Redesigning a minibinder against a bacterial DUF1428 domain-containing protein

Target sequence: MAYYDFAVIPVRTSNLAAYRKMVKQGAAAWKRCGALEYVEAIGDGLTPGKRTSFPRSVKAKPDETVGVALLKFKNKAARNKAWKLIMKDPFMNQFDGKTMPFDGKRMFFGGFKPIGGF

Starting binder: SKMSLKEEFEAMYKKAVKMEKKAEKALDNGNDEALAEDSDDDDDDLLAGLNESGLRKLINRARFQIFFLDYQYPYLADDQ

Computed backbone of the complex, before any changes:
């Protein structure tokens, strides 16, 4: 059964160029690590809503947008292996972790089992 | 095989924090002083003979590993 990780990420709008560059290099890395799909998308006119919303979920600031990420794996074992492999991938040498273009403390993610779709 | 995924990431996180400190010290003071601090550690062998470029690559790798592993809560990060 396929396995997914989904993430919600606050991204400062001024950092979008740097974020896109990191996503490009990350896509190559996740493919090397056995991911079947890797998709990043940026919000398009997201509203805060009155109760809950994508911006509220990550406490997005006025100068931030929201990114969403999807990783697909063959199964949970492949996902666990991929996370171990990514830590050793050359991708780790390419970026300074202290100058990341997004806030890792406010982002969240988790693993999901598919229940339907095409 | 012997360790849970959480235990493996915790070990990787601790190693990354230690490597960042050792490599930064070596970069600042030359390799000799960094080796003296943890002489029985396999990391001292990894640092041996690296020039400034090699030390900076180790620092970048360690920092990126710390970044990823911090947001792998609840596995690894000391989340306050």
């Amino acid at each position: 059964m396929a396995y997914y990780d989904f993430a919600v990420i606050p991204v400062r709008t001024s950092n979008l160029a740097a974020y896109r560059k990191m996503v490009k290099q990350g896509a190559a890395a996740w493919k090397r690590c056995g991911a079947l799909e890797y998709v990043e998308a940026i919000g398009d006119g997201l509203t805060p809503g009155k109760r809950t919303s994508f911006p509220r979920s990550v406490k997005a600031k006025p100068d931030e947008t929201v990114g969403v990420a999807l990783l697909k794996f063959k199964n949970k074992a492949a996902r666990n292996k991929a996370w171990k492999l990514i830590m050793k991938d050359p991708f780790m040498n390419q970026f300074d972790g202290k100058t990341m273009p997004f806030d890792g403390k406010r982002m969240f993610f988790g693993g999901f089992k598919p229940i339907g779709g095409f | 095989s012997k360790m849970s995924l959480k235990e493996e990431f915790e070990a990787m996180y601790k190693k990354a924090v230690k490597m960042e400190k050792k490599a930064e010290k070596a970069l600042d003071n030359g390799n000799d002083e960094a080796l003296a601090e943890d002489s029985d550690d396999d990391d001292d062998d990894l640092l041996a003979g690296l020039n400034e470029s090699g030390l900076r690559k180790l620092i970048n790798r360690a920092r990126f590993q710390i970044f990823f592993l911090d947001y792998q809560y609840p596995y690894l990060a000391d989340d306050q």

All structures here are predicted, and every change in binding is computed from them rather than measured.

1. The L5->F/N60->K/F64->M variant is predicted to be a stronger binder than the starting design, and becomes the incumbent. Binder K60 lies against target F95, whereas the asparagine met N93. The flexible M64 keeps the target's hydrophobic patch of F91, M92, F95 and M100 and adds G97, while F5 retains target K84 but leaves N80. The binder's unchanged R61 also gains hydrogen bonds to target N93 and the backbone of K88 and D89. Helix 3 may be better seated, though no single substitution can take the credit.

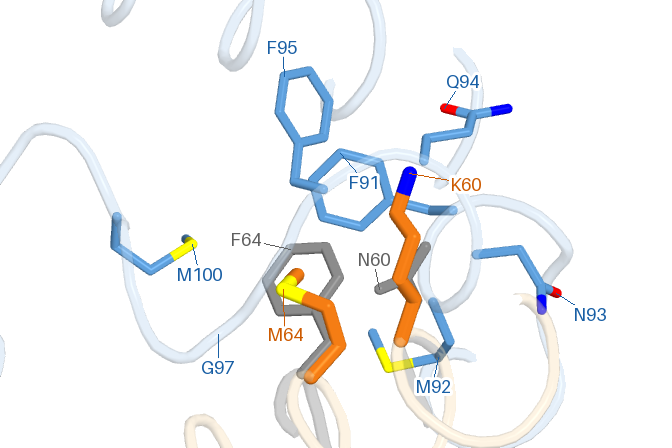
F64->M and N60->K near target F91, M92, N93, F95 and M100, with old side chains gray, new ones orange and target residues blue. Only one of the repeated predictions is pictured each time, with dashes for its possible hydrogen bonds; the description keeps to bonds found in a majority of the models.

2. The binder bearing E8->M/R61->K/Y71->Q is expected to engage the target far less tightly than the incumbent does. It cannot be placed reliably, so only the old contacts offer clues. Methionine cannot keep E8's salt bridge to target K84, lysine has less hydrogen-bonding capacity than R61, and glutamine lacks the ring that lay against target G104 and K105. Any of these may contribute, and none is kept.

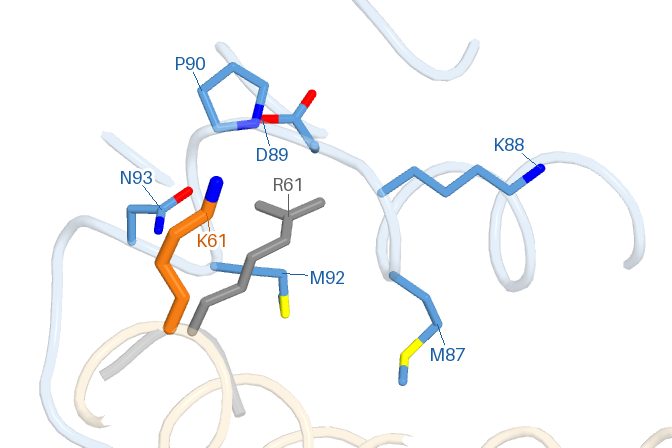
R61->K, overlaid on the incumbent's pose, beside target K88, D89, M92 and N93.

3. The binder receives R61->K/F68->Y/D78->P, and the computed outcome is a decline in binding. Binder K61 merely rests against target N93, giving up arginine's hydrogen bonds to K88, D89 and N93. Y68 brings a hydroxyl into hydrophobic surroundings and loses target I86, while P78 drops a marginal contact with target K76. The missing hydrogen bonds are a possible cost in this setting, but their effect is not isolated. The incumbent stays.

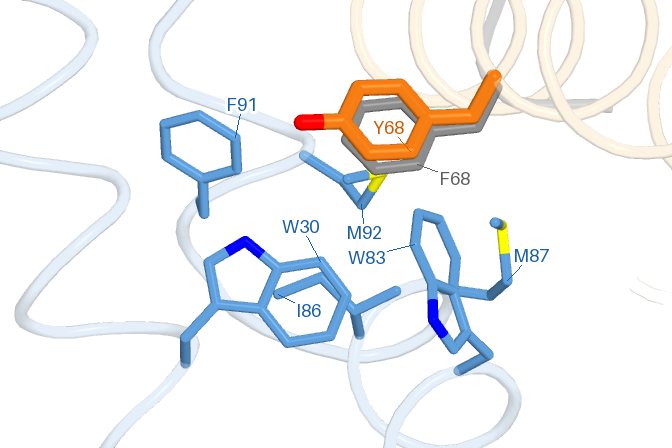
F68->Y among target W83, I86, M87, F91 and M92.

4. Should M12->D/K60->P/Y71->F be made, recognition of the target is predicted to deteriorate sharply. No trustworthy bound structure emerges, and the variant is dropped. Proline lacks the backbone NH that a helix uses for hydrogen bonding, so it may distort helix 3 where K60 met target F95. Aspartate also puts a charge where M12 made a nonpolar contact with target M87.

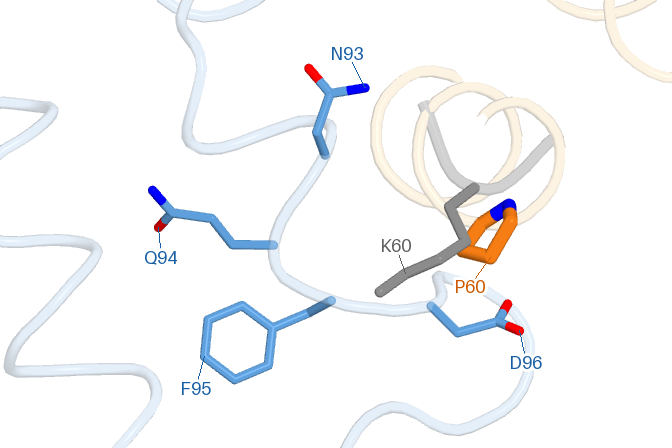
K60->P, overlaid on the incumbent's pose, near target N93, Q94, F95 and D96.

5. The F9->L/F68->I/Y75->H variant, set against the incumbent, is modelled as a stronger binder and replaces it. Binder I68 keeps target W83, M87 and M92 but releases I86 and F91. H75 loses tyrosine's contacts with target F108 and F109, and position 9 has no stable partner before or after. Elsewhere, binder F5 moves from target K84 to R79 and W83, binder M12 reaches K84, and R61 loses its bonds to the target backbone. Smaller side chains may let helix 1 settle differently, but the contacts do not clearly explain the gain.

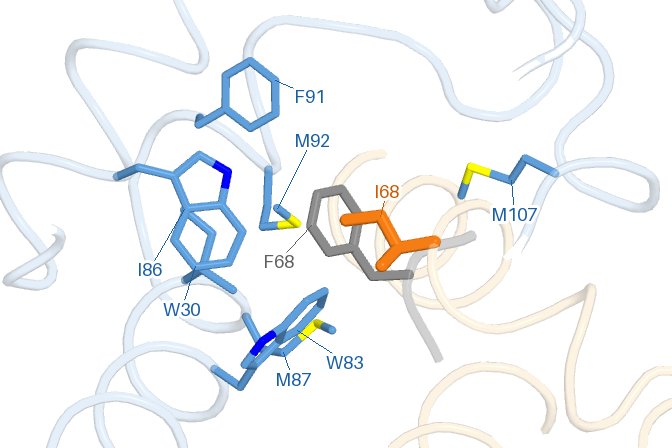
F68->I among target W83, I86, M87, F91 and M92.

6. The binder bearing K25->T/Y71->A/Q72->V is predicted to engage the target more tightly than the incumbent does, and is carried forward. Where Q72 only grazed target F109, valine sits against both W83 and F109, a nonpolar match for their rings. A71 meets target G104 and M107, surrendering tyrosine's wider reach and its hydrogen bond to the F109 backbone. T25 makes no lasting contact, while binder R61 gains bonds to the backbone of target M87 and K88. Compact side chains at 71 and 72 plausibly allow a closer fit.

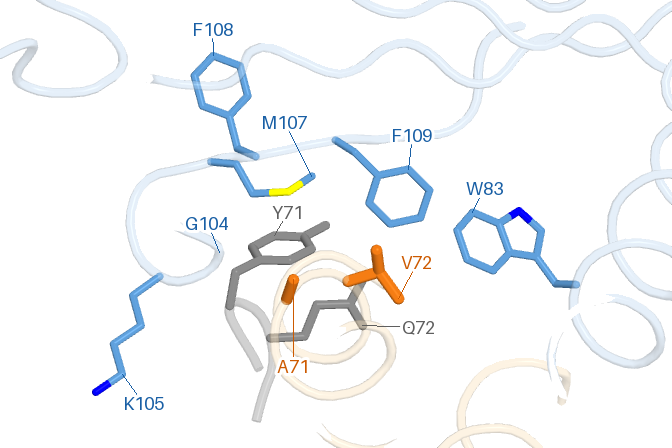
Y71->A and Q72->V beside target W83, G104, M107 and F109.

7. The next change is R63->V/F67->L/L69->M, and the computed outcome is a steep decline, with no dependable placement on the target. In the incumbent, which is retained, R63 lies against target K98, L69 against M87, and F67 across G97, M100, F102 and G104. Losing that broad aromatic contact may matter, as may putting valine, a poor helix former, at 63.

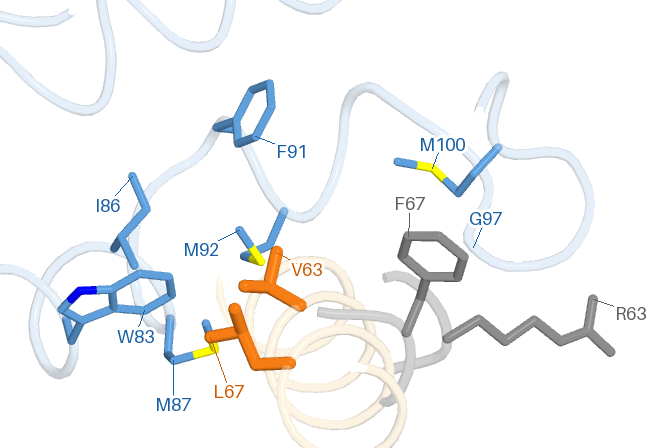
F67->L and R63->V, overlaid on the incumbent's pose, with target M87, M92, G97 and M100.

8. With D42->E/M64->F/I68->L, predicted recognition of the target continues essentially unaltered. Binder F64 covers the same target residues as methionine: F91, M92, F95 and M100. L68 keeps target M87 but loses M92, position 42 stays out of contact, and binder K60 shifts from target N93 to D96. This patch appears to accept more than one hydrophobic shape. Without a gain, the incumbent stands.

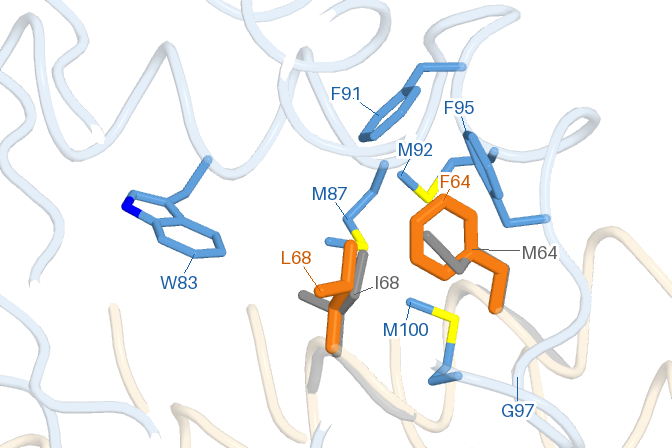
M64->F and I68->L against target M87, F91, M92, F95 and M100.

9. The K60->L/I68->Y/L76->I variant is modelled as roughly equivalent to the incumbent and is not adopted. L60 loses lysine's hydrogen bond to the backbone of target N93 but touches N93, F95 and D96, suggesting that a charge at 60 is dispensable. Y68 exchanges target M87 and M92 for F91 and M100, and I76 keeps target F109. Tyrosine can therefore be accommodated at 68, a caution against blaming it alone for variant 3.

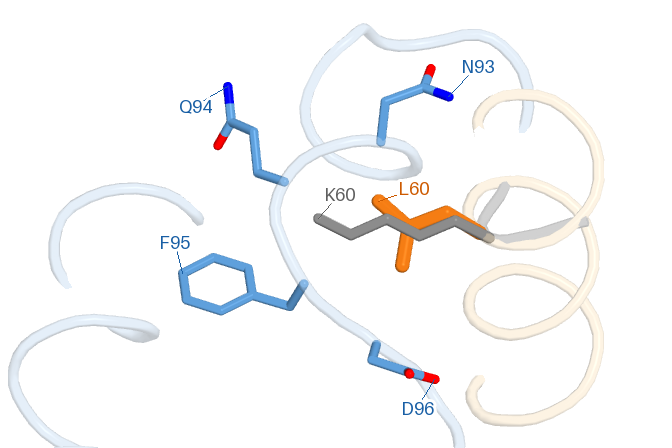
K60->L near target N93, Q94, F95 and D96.

10. The binder bearing F5->Y/E8->S/F67->P is expected to hold the target much less tightly than the incumbent does, and is discarded. Its bound position is uncertain. Proline removes the ring spanning target G97, M100, F102 and G104 and probably disturbs helix 3. Serine forfeits the salt bridge to target K84, and Y5 adds a hydroxyl where phenylalanine met target R79, N80 and W83. These effects cannot be separated.

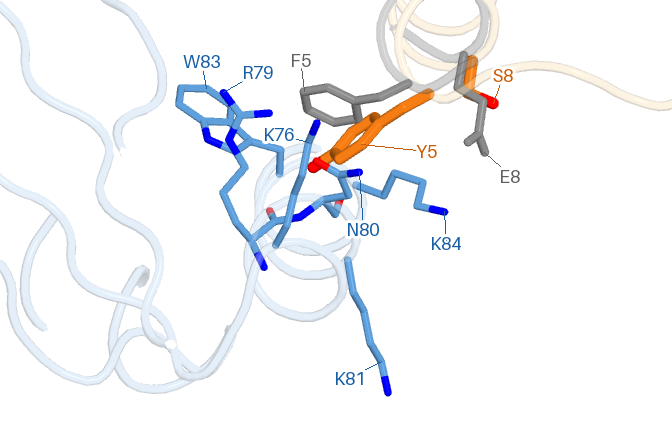
F5->Y and E8->S, overlaid on the incumbent's pose, near target R79, N80, W83 and K84.

11. A single substitution is made, Y73->I, and the predicted outcome is an improvement, giving a new incumbent. Here the credit belongs to one position, yet neither tyrosine nor isoleucine has a persistent contact with the target. The contacts leave the gain unexplained, although an indirect effect on the packing of the binder's helix 3 is conceivable.

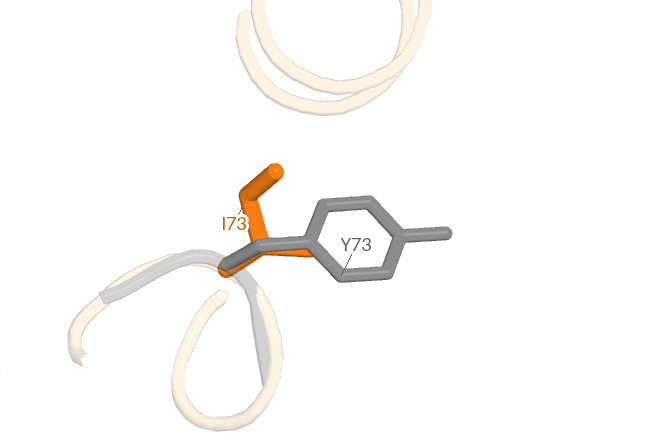
Y73->I, with no target residue close enough to be drawn.

12. Should E20->T/R61->Y/F67->L be made, modelled recognition deteriorates, so the incumbent remains. Y61 keeps a hydrogen bond to the backbone of target M87 but loses those to K88, D89 and N93. L67 still touches target G97 and M100 but no longer reaches F102 or G104, which suggests that leucine is too small for this surface. T20 removes an acid at the fringe of target K98, and binder R63 now lies near that lysine, where the like charges may repel.

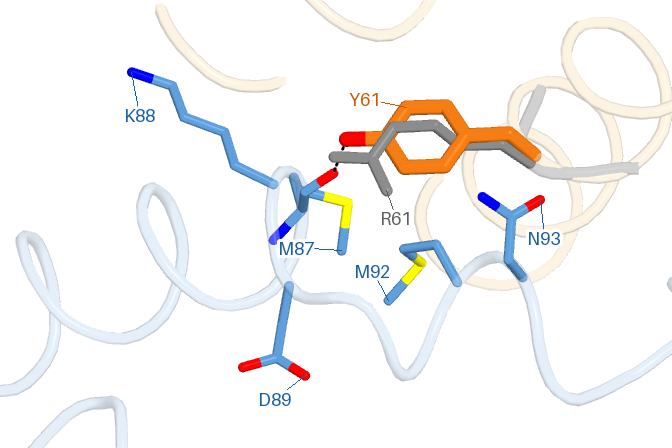
R61->Y beside target M87, K88, D89, M92 and N93.

13. The D32->E variant, set against the incumbent, is predicted to be an equivalent binder. This binder loop position has no regular partner on the target with either acid. Lengthening the side chain while preserving its charge presumably leaves the interface undisturbed, and the substitution is not kept.

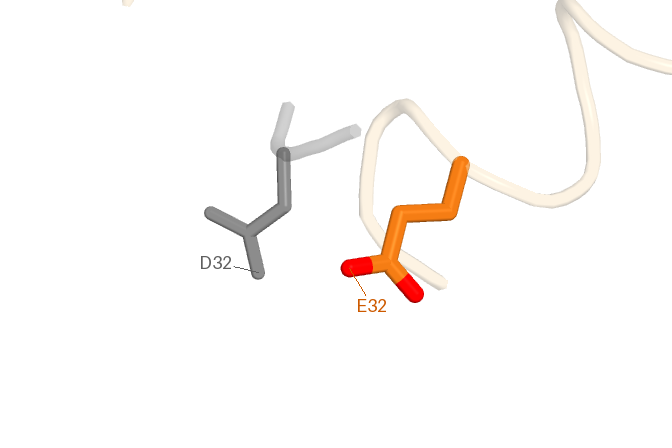
D32->E, with the old binder overlaid on the new pose and no target residue near enough to draw.

14. The binder bearing N31->D/S53->A/Q80->D is computed to engage the target about as tightly as the incumbent, which stays. Binder positions 31 and 53 remain out of contact. At the binder's terminus, Q80 only brushed target Y3, K76 and R79, whereas D80 forms a salt bridge with K76. A charge pair at a chain end may earn little because water and mobility compete with it.

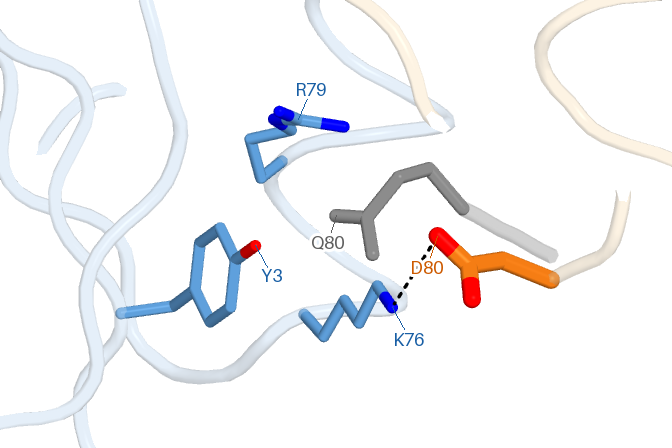
Binder Q80->D near target Y3, K76 and R79.

15. The binder receives M12->V/R61->D/A71->S, and the predicted outcome is no appreciable change. V12 keeps target M87 but loses K84, and S71 meets target G104 and M107 just as alanine does. D61 retains a hydrogen bond to target N93 while losing those to the backbone of M87, K88 and D89. Arginine's network thus seems dispensable in this combination. The bond to N93, absent with lysine and tyrosine, may be the more useful part. The incumbent is unchanged.

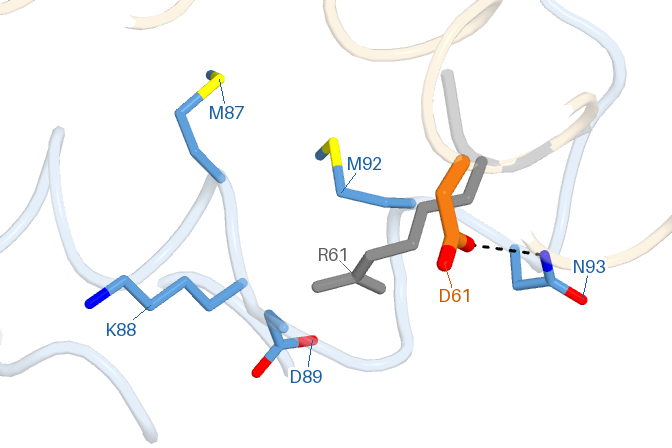
R61->D beside target M87, K88, D89, M92 and N93.

16. With F5->L/R61->Y/A71->K, recognition of the target is expected to deteriorate, and the variant is set aside. L5 no longer reaches target R79. Y61 bonds to the backbone of target M87 and K88 but again lacks the hydrogen bond to N93. K71 keeps alanine's partners, yet binder F67 loses target G104, perhaps through crowding by the longer side chain. Binder K60 also loses its bond to the target's N93 backbone, and R63 approaches the like charge of target K98, so the cost may be shared.

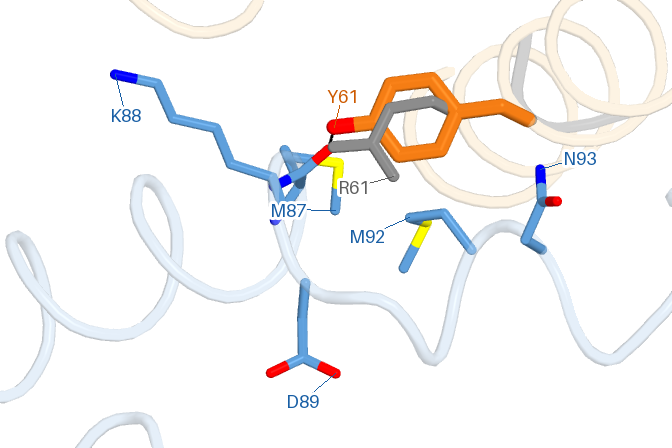
R61->Y with target M87, K88, D89, M92 and N93.

17. The D38->P variant is modelled as binding about as well as the incumbent and is not adopted. Neither residue has a sustained contact with the target. Unlike the prolines at binder positions 60 and 67, this one falls in a loop outside the interface, which probably explains why it is tolerated.

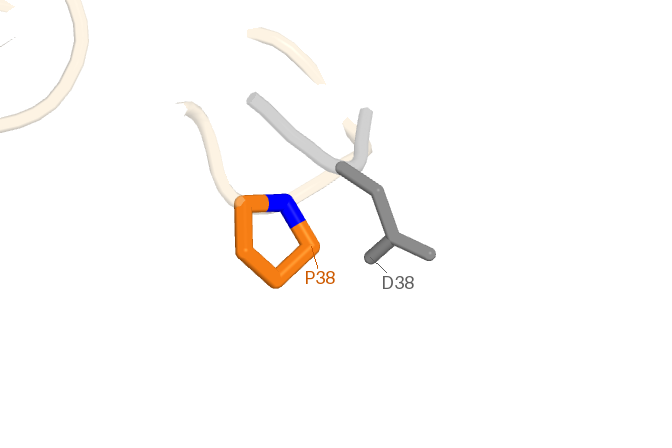
D38->P, with no target residue close enough to be drawn.

The best design overall is variant 11, predicted to bind far better than the start and to form a confidently modelled interface. It carries L5->F/F9->L/K25->T/N60->K/F64->M/F68->I/Y71->A/Q72->V/Y73->I/Y75->H.

Final binder: SKMSFKEELEAMYKKAVKMEKKAETALDNGNDEALAEDSDDDDDDLLAGLNESGLRKLIKRARMQIFILDAVIPHLADDQ

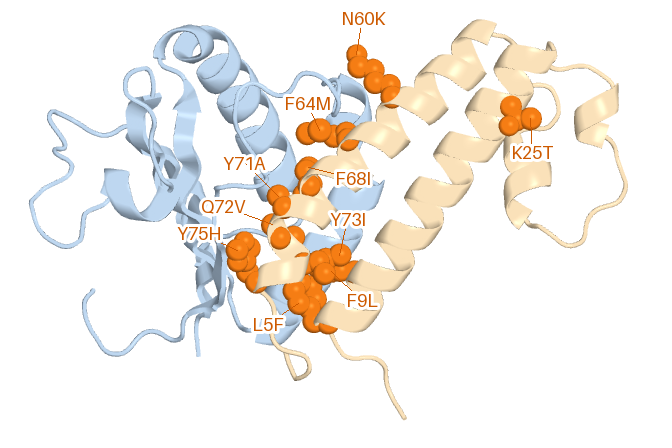
The whole final complex, with the target pale blue, the binder pale orange and side chains that differ from the start as orange spheres.

The predictions favor a binder whose helix 3 presents a largely hydrophobic face. That means methionine or phenylalanine at 64 for target F91, M92, F95 and M100, and phenylalanine at 67 to reach F102 and G104. Isoleucine at 68, with some latitude, and leucine at 69 cover target M87. A small residue at 71 suits target G104 and M107, and valine at 72 suits W83 and F109. In the final model, binder H75 and L76 also lie against F109. Isoleucine at 73 is the only individually demonstrated predicted gain, so the other preferences are inferences from grouped substitutions.

Around this face, the predictions favor phenylalanine at 5 against target R79, N80 and W83, and a nonpolar residue at 12 against M87. Binder E8 and D70 pair with target K84 and K105 respectively, and position 61 does best with a side chain that hydrogen-bonds to target N93, as arginine and aspartate do. The predictions disfavor combinations that put proline in helix 3, remove F67 or E8, or place lysine or tyrosine at 61, and they show little to gain from the loop and terminal substitutions tried.